The target is a putative endonuclease from Alphaproteobacteria.

Target sequence: MRGGWVYIMTNRPNGTLYTGVTSNIGRRAYEHREGLVEGFTKRYGLKRLVYMEFYERITDAIQRESNMKHWPRAWKAQLIVNYNPGWVDLFETLNQ

Starting nanobody, numbered sequentially along its chain: QVQLVESGGGMVQPGGSLRLSCAASGFTFDDYSSSWVRRAPGKGPEWVSYINSDGDLILYADSVKGRFTISRDNAKNTLYLQMNSLKPEDTALYYCARDGGFQPADGYWGQGTQVTVSS

The predicted pose of the binder on its target:
């Protein structure tokens, strides 16, 4: 069974947030970074990957992402701060 | 207002095909994942298929794999389900749901479209 990733994109620290789910975080983050994904992230320039969370089962990642999309912004911001206090673009860590 | 309107249901013989549509309005469709869920007579909801917001992740229930195809057209705010090789067991009221989890959490479902597979 293939795993999955829940992730958050932003344009800047404490900026606009997008929550997504994917089976391949490296490819997906690259696609967002390069503006290859039509939709919200492209419209608002959300190219910085600031949060990622792996689930062994893709269906658990889907449920987590669905739940997180209904969270208040403050809850998502706190999740990011706990995980990535500097709001650093995590894309570079994916190449290591 | 969030609205999801399903259509394309009908009566068909076993082995037949139908294409369901779900027209979305009142929200930014291409920011959300979507699911098809069905409810057979006397049963609770059963997840059928999932597609994420831009279509790069697609999943099917084992009972429909190889026979059903989910797709979306974000320019038209429309979700589709192509159903081939229909069986009597596929008889159900079919709903589209926003946020596409295996149990749609917040009641953003349409009214449903009836699919009946019978001789």
């Amino acid at each position: 069974m293939r795993g999955g990733w829940v992730y958050i994109m932003t344009n800047r620290p404490n900026g606009t947030l997008y929550t997504g789910v994917t089976s391949n975080i490296g490819r997906r983050a690259y696609e967002h970074r390069e503006g290859l994904v039509e939709g919200f992230t492209k419209r608002y320039g959300l190219k910085r990957l600031v949060y990622m969370e792996f689930y062994e089962r893709i269906t658990d990642a889907i449920q987590r992402e669905s739940n997180m999309k209904h969270w208040p912004r403050a809850w998502k911001a706190q999740l990011i701060v706990n995980y990535n206090p500097g709001w650093v673009d995590l894309f570079e860590t994916l190449n290591q | 207002q969030v609205q999801l309107v399903e259509s394309g249901g009908g009566m068909v013989q076993p082995g037949g095909s139908l294409r369901l549509s779900c027209a979305a309005s009142g929200f930014t469709f291409d920011d959300y994942s979507s699911s098809w869920v069905r409810r057979a007579p006397g049963k609770g909801p059963e997840w059928v298929s999932y597609i994420n917001s831009d279509g790069d992740l697609i999943l099917y229930a084992d009972s429909v794999k190889g026979r059903f195809t989910i797709s979306r057209d974000n320019a038209k705010n429309t979700l589709y389900l192509q159903m081939n090789s229909l069986k009597p067991e596929d008889t159900a009221l079919y709903y589209c749901a926003r946020d596409g989890g295996f149990q749609p959490a917040d009641g953003y479902w349409g009214q449903g479209t009836q699919v009946t597979v019978s001789s």

All structures and binding outcomes here are computational predictions, and none has been measured.

## Trial 1: D106R

What does reversing a CDR3 charge with D106R do? By the model, the nanobody is about as likely to bind as before, so the starting design stays. Asp106 only grazes the target's His70, and arginine finds no lasting partner, which suggests that charge matters little here.

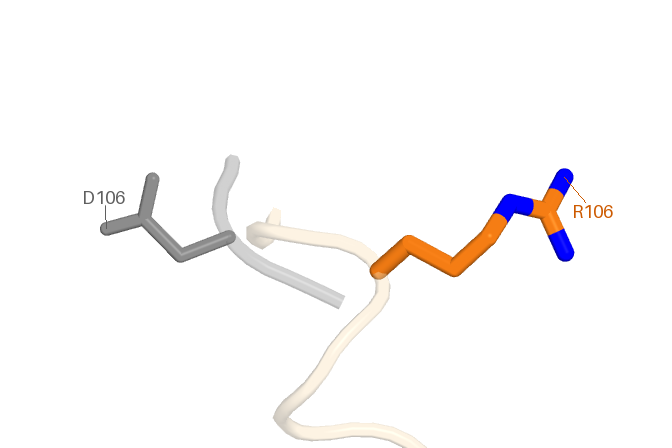
D106R with the old binder laid onto the new pose, the old side chain gray and the new orange; target residues, blue in close-ups, are too distant to appear. Dashes in these pictures mark polar contacts in a single prediction; some don't hold up in repeat predictions, and the text doesn't count them.

## Trial 2: D31Y

What comes of trading a CDR1 acid for an aromatic ring with D31Y? The model finds binding more likely, and this becomes the best design so far. Asp31 forms a salt bridge with the target's Arg43 and a hydrogen bond to its Phe40 backbone. Tyrosine gives these up, keeps the packing against Phe40 and a backbone hydrogen bond to target Lys69, and adds packing against target Tyr18 and Lys69. Covering this surface apparently outweighs the lost polar contacts.

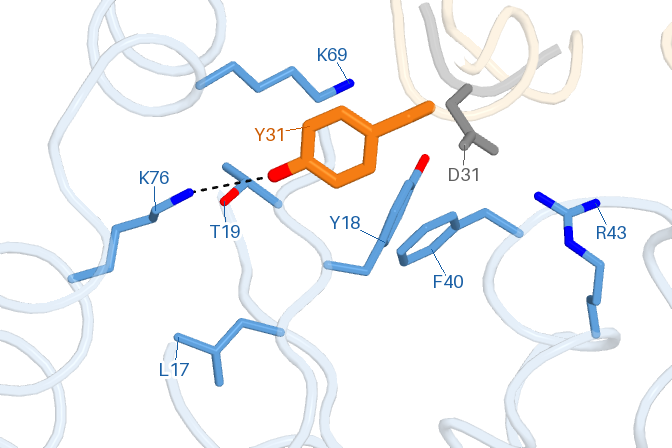
D31Y among target Tyr18, Phe40, Arg43 and Lys69.

## Trial 3: Y31E

How does a longer acid, Y31E, fare at the same position? It leaves the design less likely to bind in the model, so Tyr31 stays. Glutamate still touches the target's Phe40 but no longer packs against its Tyr18 or Lys69, and the binder's Thr28 and Asp30 lose their packing with Phe40. A flexible, charged chain seems a poor substitute for the ring.

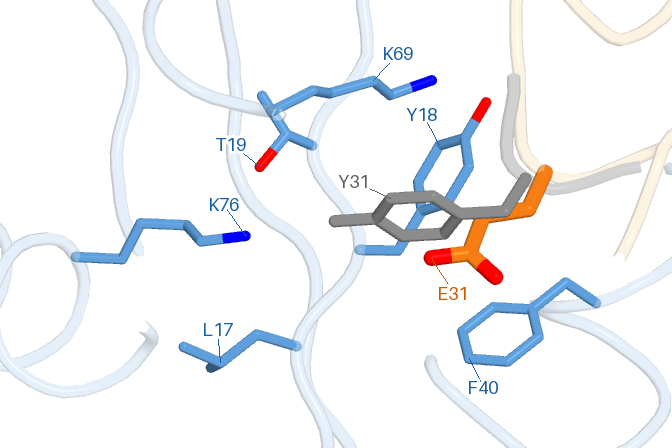
Y31E beside target Tyr18, Phe40 and Lys69.

## Trial 4: Y50G

What if Y50G removes a CDR2 side chain altogether? Binding is predicted to be less likely, and the mutation is dropped. Tyr50 rests against the target's Ile62, which glycine cannot reach. The binder's Ser33 gains a hydrogen bond to target Glu65, but this apparently does not make up for the lost hydrophobic contact.

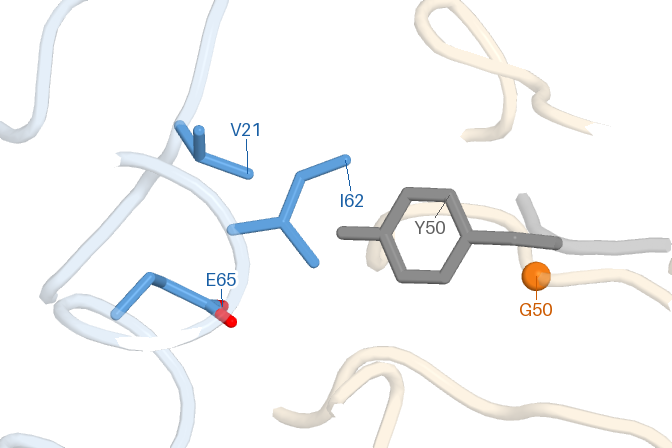
Y50G near target Val21, Ile62 and Glu65.

## Trial 5: G100P

How does CDR3 respond to G100P? The design is more likely to bind, by the model, and Pro100 is carried forward. Glycine has no stable partner, whereas the proline ring lies against the target's Ile62 and Ser66, and the binder's Phe102 now reaches Ile62 too. Proline also restricts the backbone, so a stiffer loop may contribute alongside the added packing.

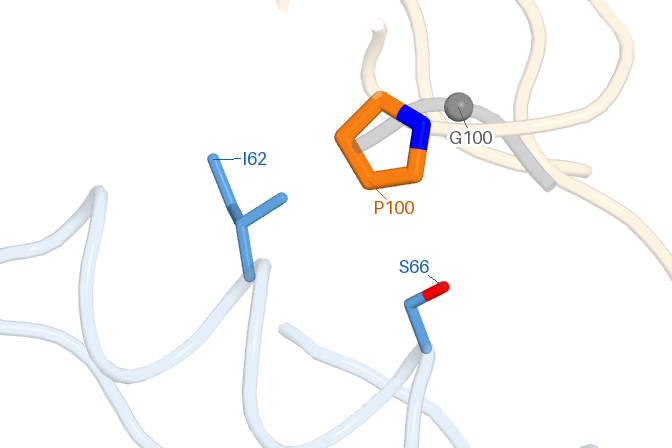
G100P with target Ile62 and Ser66.

## Trial 6: I58V

Does shortening a CDR2 side chain with I58V matter? The modelled likelihood of binding hardly moves, and isoleucine stays. The binder's Ile58 merely brushes the target's Arg2, so little is lost when valine falls out of contact.

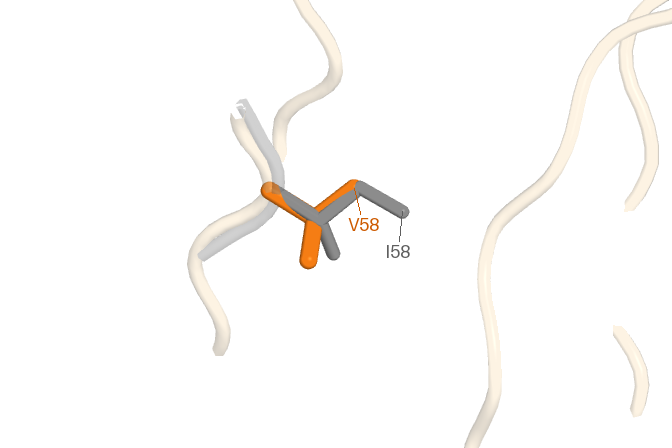
I58V, with no target residue near enough to draw.

## Trial 7: L57F

What happens when L57F puts an aromatic ring in CDR2? The model makes this design far less likely to bind, and it is set aside. Leu57 nestles against the target's Val21, Ile58 and Ile62. With phenylalanine, the complex cannot be predicted reliably, so the new contacts are unknown. The larger, flat ring may not fit where a branched chain does.

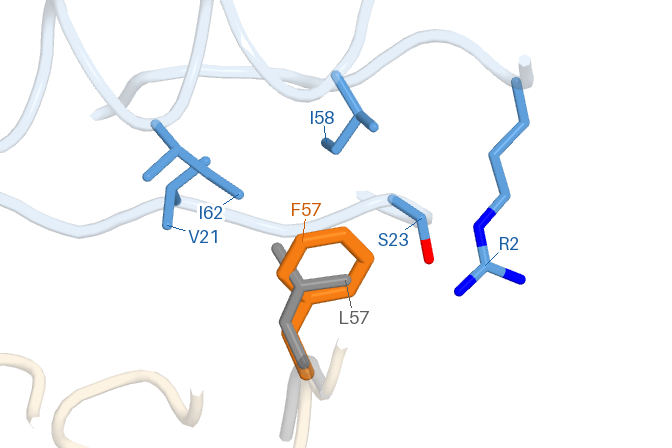
L57F near target Val21, Ile58 and Ile62.

## Trial 8: Y50R

How does a positive charge in CDR2, Y50R, compare with tyrosine? Predicted binding becomes much less likely, so Tyr50 remains. Tyrosine covers the target's Ile62, while the arginine variant has no dependable placement on the target. A plausible reason is the cost of burying a charge against a hydrophobic side chain.

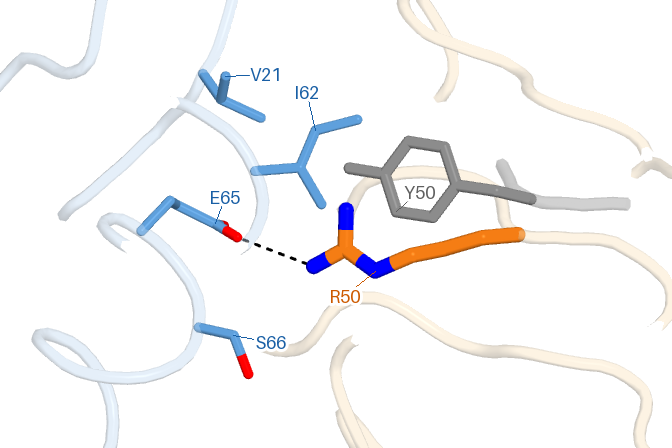
Y50R near target Val21, Ile62, Glu65 and Ser66.

## Trial 9: Y32Q

What does replacing a CDR1 ring with an amide, Y32Q, change? The design is about equally likely to bind in the model, and Tyr32 is retained. Both side chains only skim the target's Lys69, suggesting that this ring contributes less than the binder's neighbouring Tyr31.

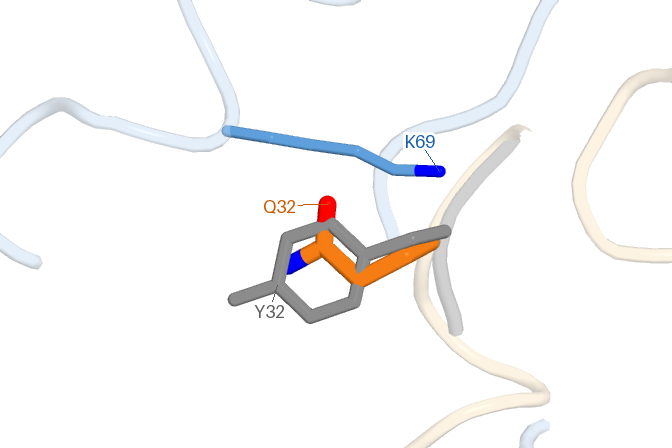
Y32Q beside target Lys69.

## Trial 10: Y50K

What about the slimmer positive side chain of Y50K in CDR2? By the model, it makes binding far less likely, and it is not kept. As with arginine, Tyr50's contact with target Ile62 gives way to an uncertain complex. Both bases fare worse than glycine did, hinting that positive charge here costs more than losing the ring alone.

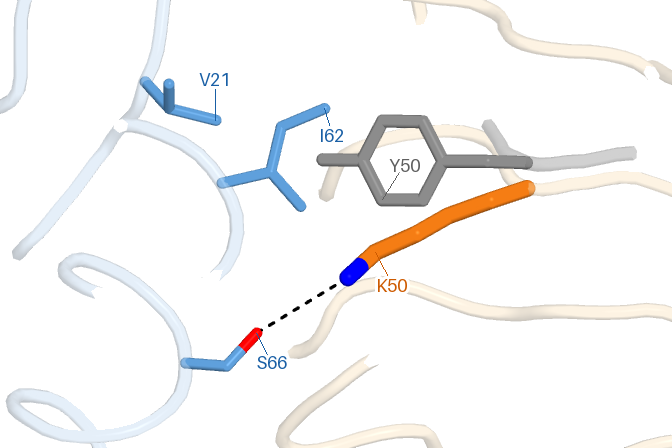
Y50K near target Val21, Ile62 and Ser66.

## Trial 11: I58N, L59H, P100Q, F102T

What follows from combining I58N and L59H in CDR2 with P100Q and F102T in CDR3? The resulting design is computed to be less likely to bind, and none of the mutations is kept.

Asn58 loses a faint contact with target Arg2. Leu59 lies against the target's Ile58 and Ile62, whereas histidine meets its Thr59 instead. Gln100 only grazes target Gln63 and Ser66, giving up proline's packing, while Thr102 preserves phenylalanine's contacts with target Thr59 and Ile62. Thinner hydrophobic coverage is a reasonable explanation, but no single mutation can be blamed.

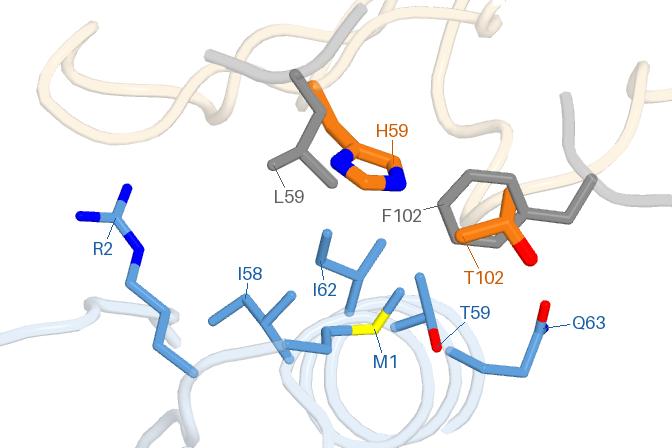
F102T and L59H with target Ile58, Thr59, Ile62 and Gln63.

## Trial 12: Y31E

How does Y31E in CDR1 fare now that the binder has Pro100? Again the model finds binding less likely, and Tyr31 stays. Glutamate keeps the backbone hydrogen bond to target Lys69 but none of the ring's packing against target Tyr18, Phe40 and Lys69. The altered CDR3 does not seem to make that packing dispensable.

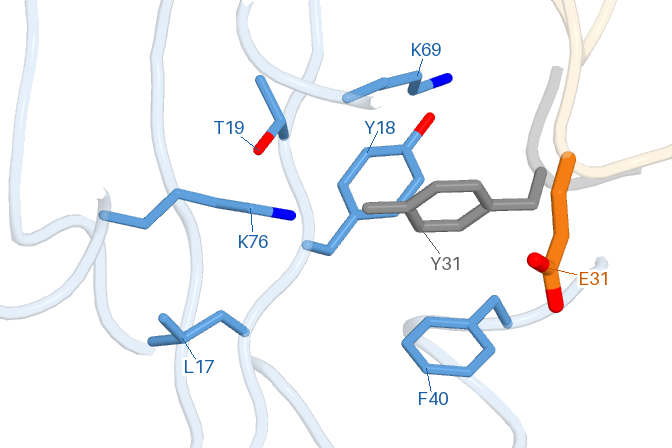
Y31E among target Tyr18, Phe40, Lys69 and Lys76.

## Trial 13: T28D

What is the effect of adding an acid to CDR1 with T28D? Binding is more likely, by the model, making this the best design so far. Thr28 hardly reaches the target's Arg43, but aspartate forms a salt bridge with it. The binder's Asp30 also gains packing against target Phe40 and a hydrogen bond to its backbone. An acid probably suits position 28 because it pairs with Arg43 without sacrificing a ring, as one at position 31 must.

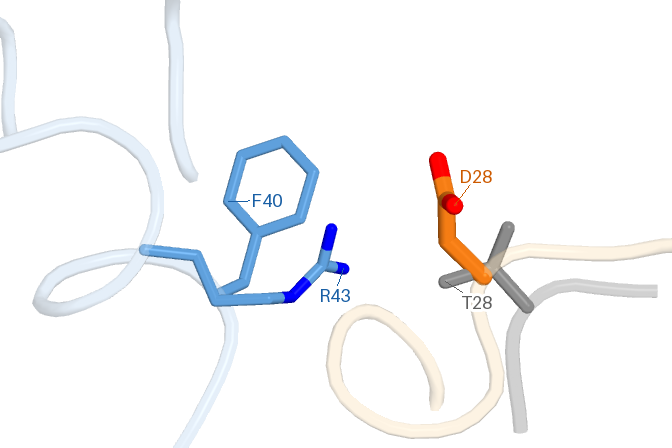
T28D with target Phe40 and Arg43.

## Trial 14: D54M

What if D54M swaps a CDR2 acid for a hydrophobic chain? The nanobody is predicted to be less likely to bind, so Asp54 stays. Aspartate makes a salt bridge with the target's Arg28, hydrogen bonds to its His32 and touches its Val37. Methionine lies against all of these and target Tyr18, but the polar bonds vanish, as does the hydrogen bond from binder Asp56 to target Thr22. Here, matching charge and polarity appears to count for more than added packing.

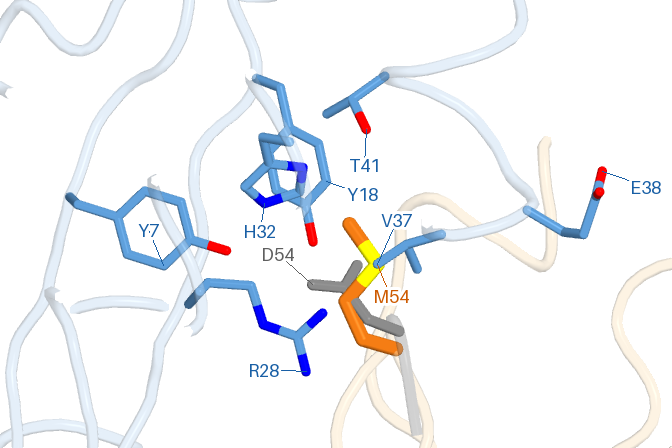
D54M among target Tyr18, Arg28, His32 and Val37.

## Trial 15: Y31I

How does a branched hydrophobic residue, Y31I, compare with the CDR1 tyrosine? It makes binding less likely in the model and is discarded. Isoleucine still meets the target's Tyr18 and Phe40 but no longer packs against its Lys69, and binder Asp30 loses its packing with target Gly39 and Phe40. Hydrophobicity alone seems insufficient without the ring's reach.

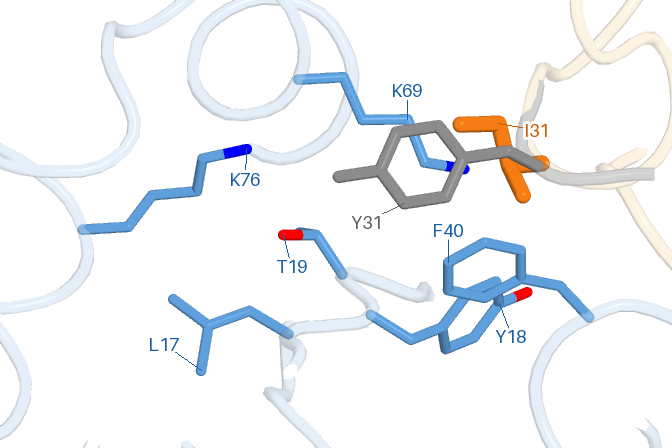
Y31I beside target Tyr18, Phe40 and Lys69.

## Trial 16: Y31E

What does Y31E do with Asp28 also present in CDR1? This time the design is far less likely to bind, by the model, and Tyr31 remains. Glutamate touches target Phe40 but loses the packing against target Tyr18 and Lys69. The binder's Asp28 also loses its salt bridge to target Arg43, and Asp30 its hydrogen bond to the Phe40 backbone. Repulsion among acids at binder positions 28, 30 and 31 may explain the larger penalty.

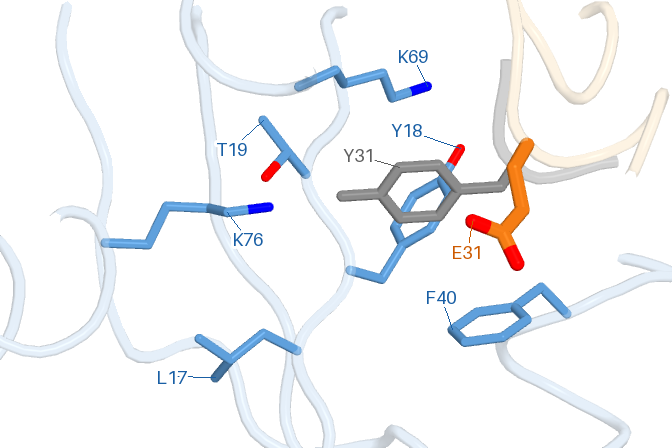
Y31E with target Tyr18, Phe40, Lys69 and Lys76.

## Trial 17: Y50M, D56W, D99Q, F102Y

How do Y50M and D56W in CDR2 fare together with D99Q and F102Y in CDR3? Modelled binding is much less likely, and the whole set is dropped.

Beforehand, Tyr50 touches target Ile62, Asp56 bonds with target Thr22 and Arg28, Asp99 brushes target Ser66, and Phe102 covers target Thr59 and Ile62. Afterwards there is no trustworthy arrangement from which to read contacts. Losing the Tyr50 ring or the Asp56 salt bridge could matter, but the mutations' effects cannot be separated.

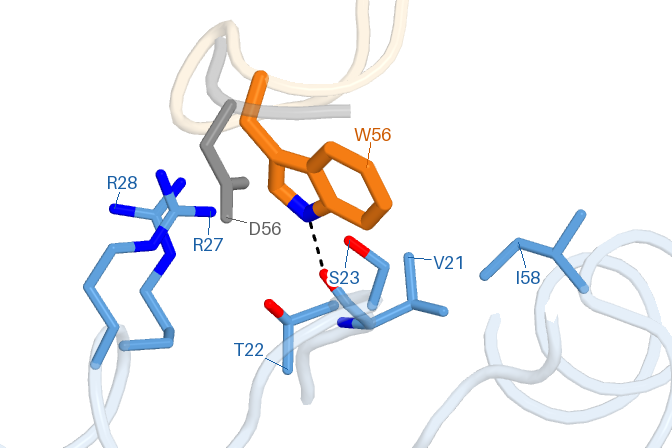
D56W near target Thr22, Arg27 and Arg28.

## Trial 18: L57I, D99G, G101T, Q103G

How does L57I in CDR2 fare together with D99G, G101T and Q103G in CDR3? The model finds this design more likely to bind, and the whole set is kept.

Ile57 retains leucine's contacts with the target's Val21 and Ile58 while exchanging its Ile62 for Thr22. Gly99 loses a slight contact with target Ser66, position 101 still has no stable partner, and position 103 still just skims target Gln63. The binder's framework residue Asn74 gains a hydrogen bond to the backbone of target Glu38. These contacts do not clearly explain the gain, and no mutation can take the credit alone.

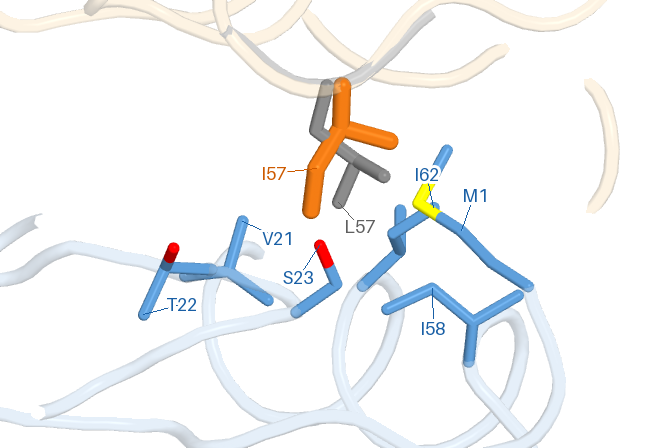
L57I among target Val21, Thr22, Ile58 and Ile62.

## What the predictions favor

The best design overall comes from trial 18 and carries T28D, D31Y, L57I, D99G, G100P, G101T and Q103G. By the model, it is far more likely to bind than the starting nanobody, and its interface is predicted with confidence.

Final sequence: QVQLVESGGGMVQPGGSLRLSCAASGFDFDYYSSSWVRRAPGKGPEWVSYINSDGDIILYADSVKGRFTISRDNAKNTLYLQMNSLKPEDTALYYCARGPTFGPADGYWGQGTQVTVSS

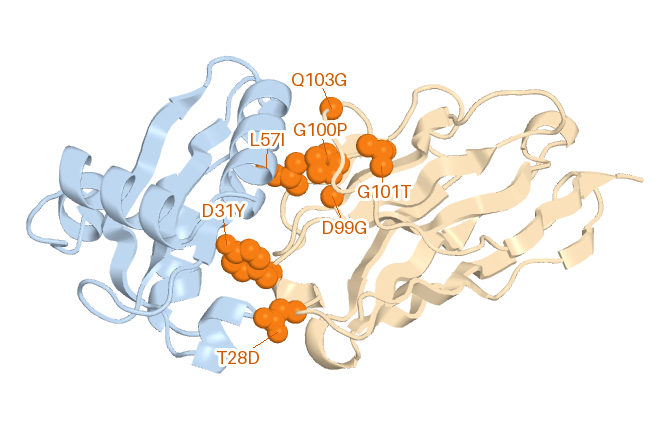
The whole final complex, with the target pale blue, the binder pale orange and side chains that differ from the start as orange spheres.

In CDR1, the predictions favor tyrosine at position 31, spanning the target's Tyr18, Phe40 and Lys69, with aspartates at 28 and 30 pairing with target Arg43. In CDR2, they favor keeping Asp54, which ends up hydrogen bonded to target Tyr7, Tyr18 and His32. Binder Asp56 pairs with target Arg28, though it is never varied alone.

The target's hydrophobic patch of Val21, Ile58 and Ile62 is best served by tyrosine at binder position 50, a branched aliphatic chain at 57 and proline at 100, with Phe102 alongside. The single mutations at binder positions 32, 58 and 106 make little difference. The predictions disfavor acids or isoleucine at 31, glycine and especially positive charge at 50, methionine at 54 and phenylalanine at 57.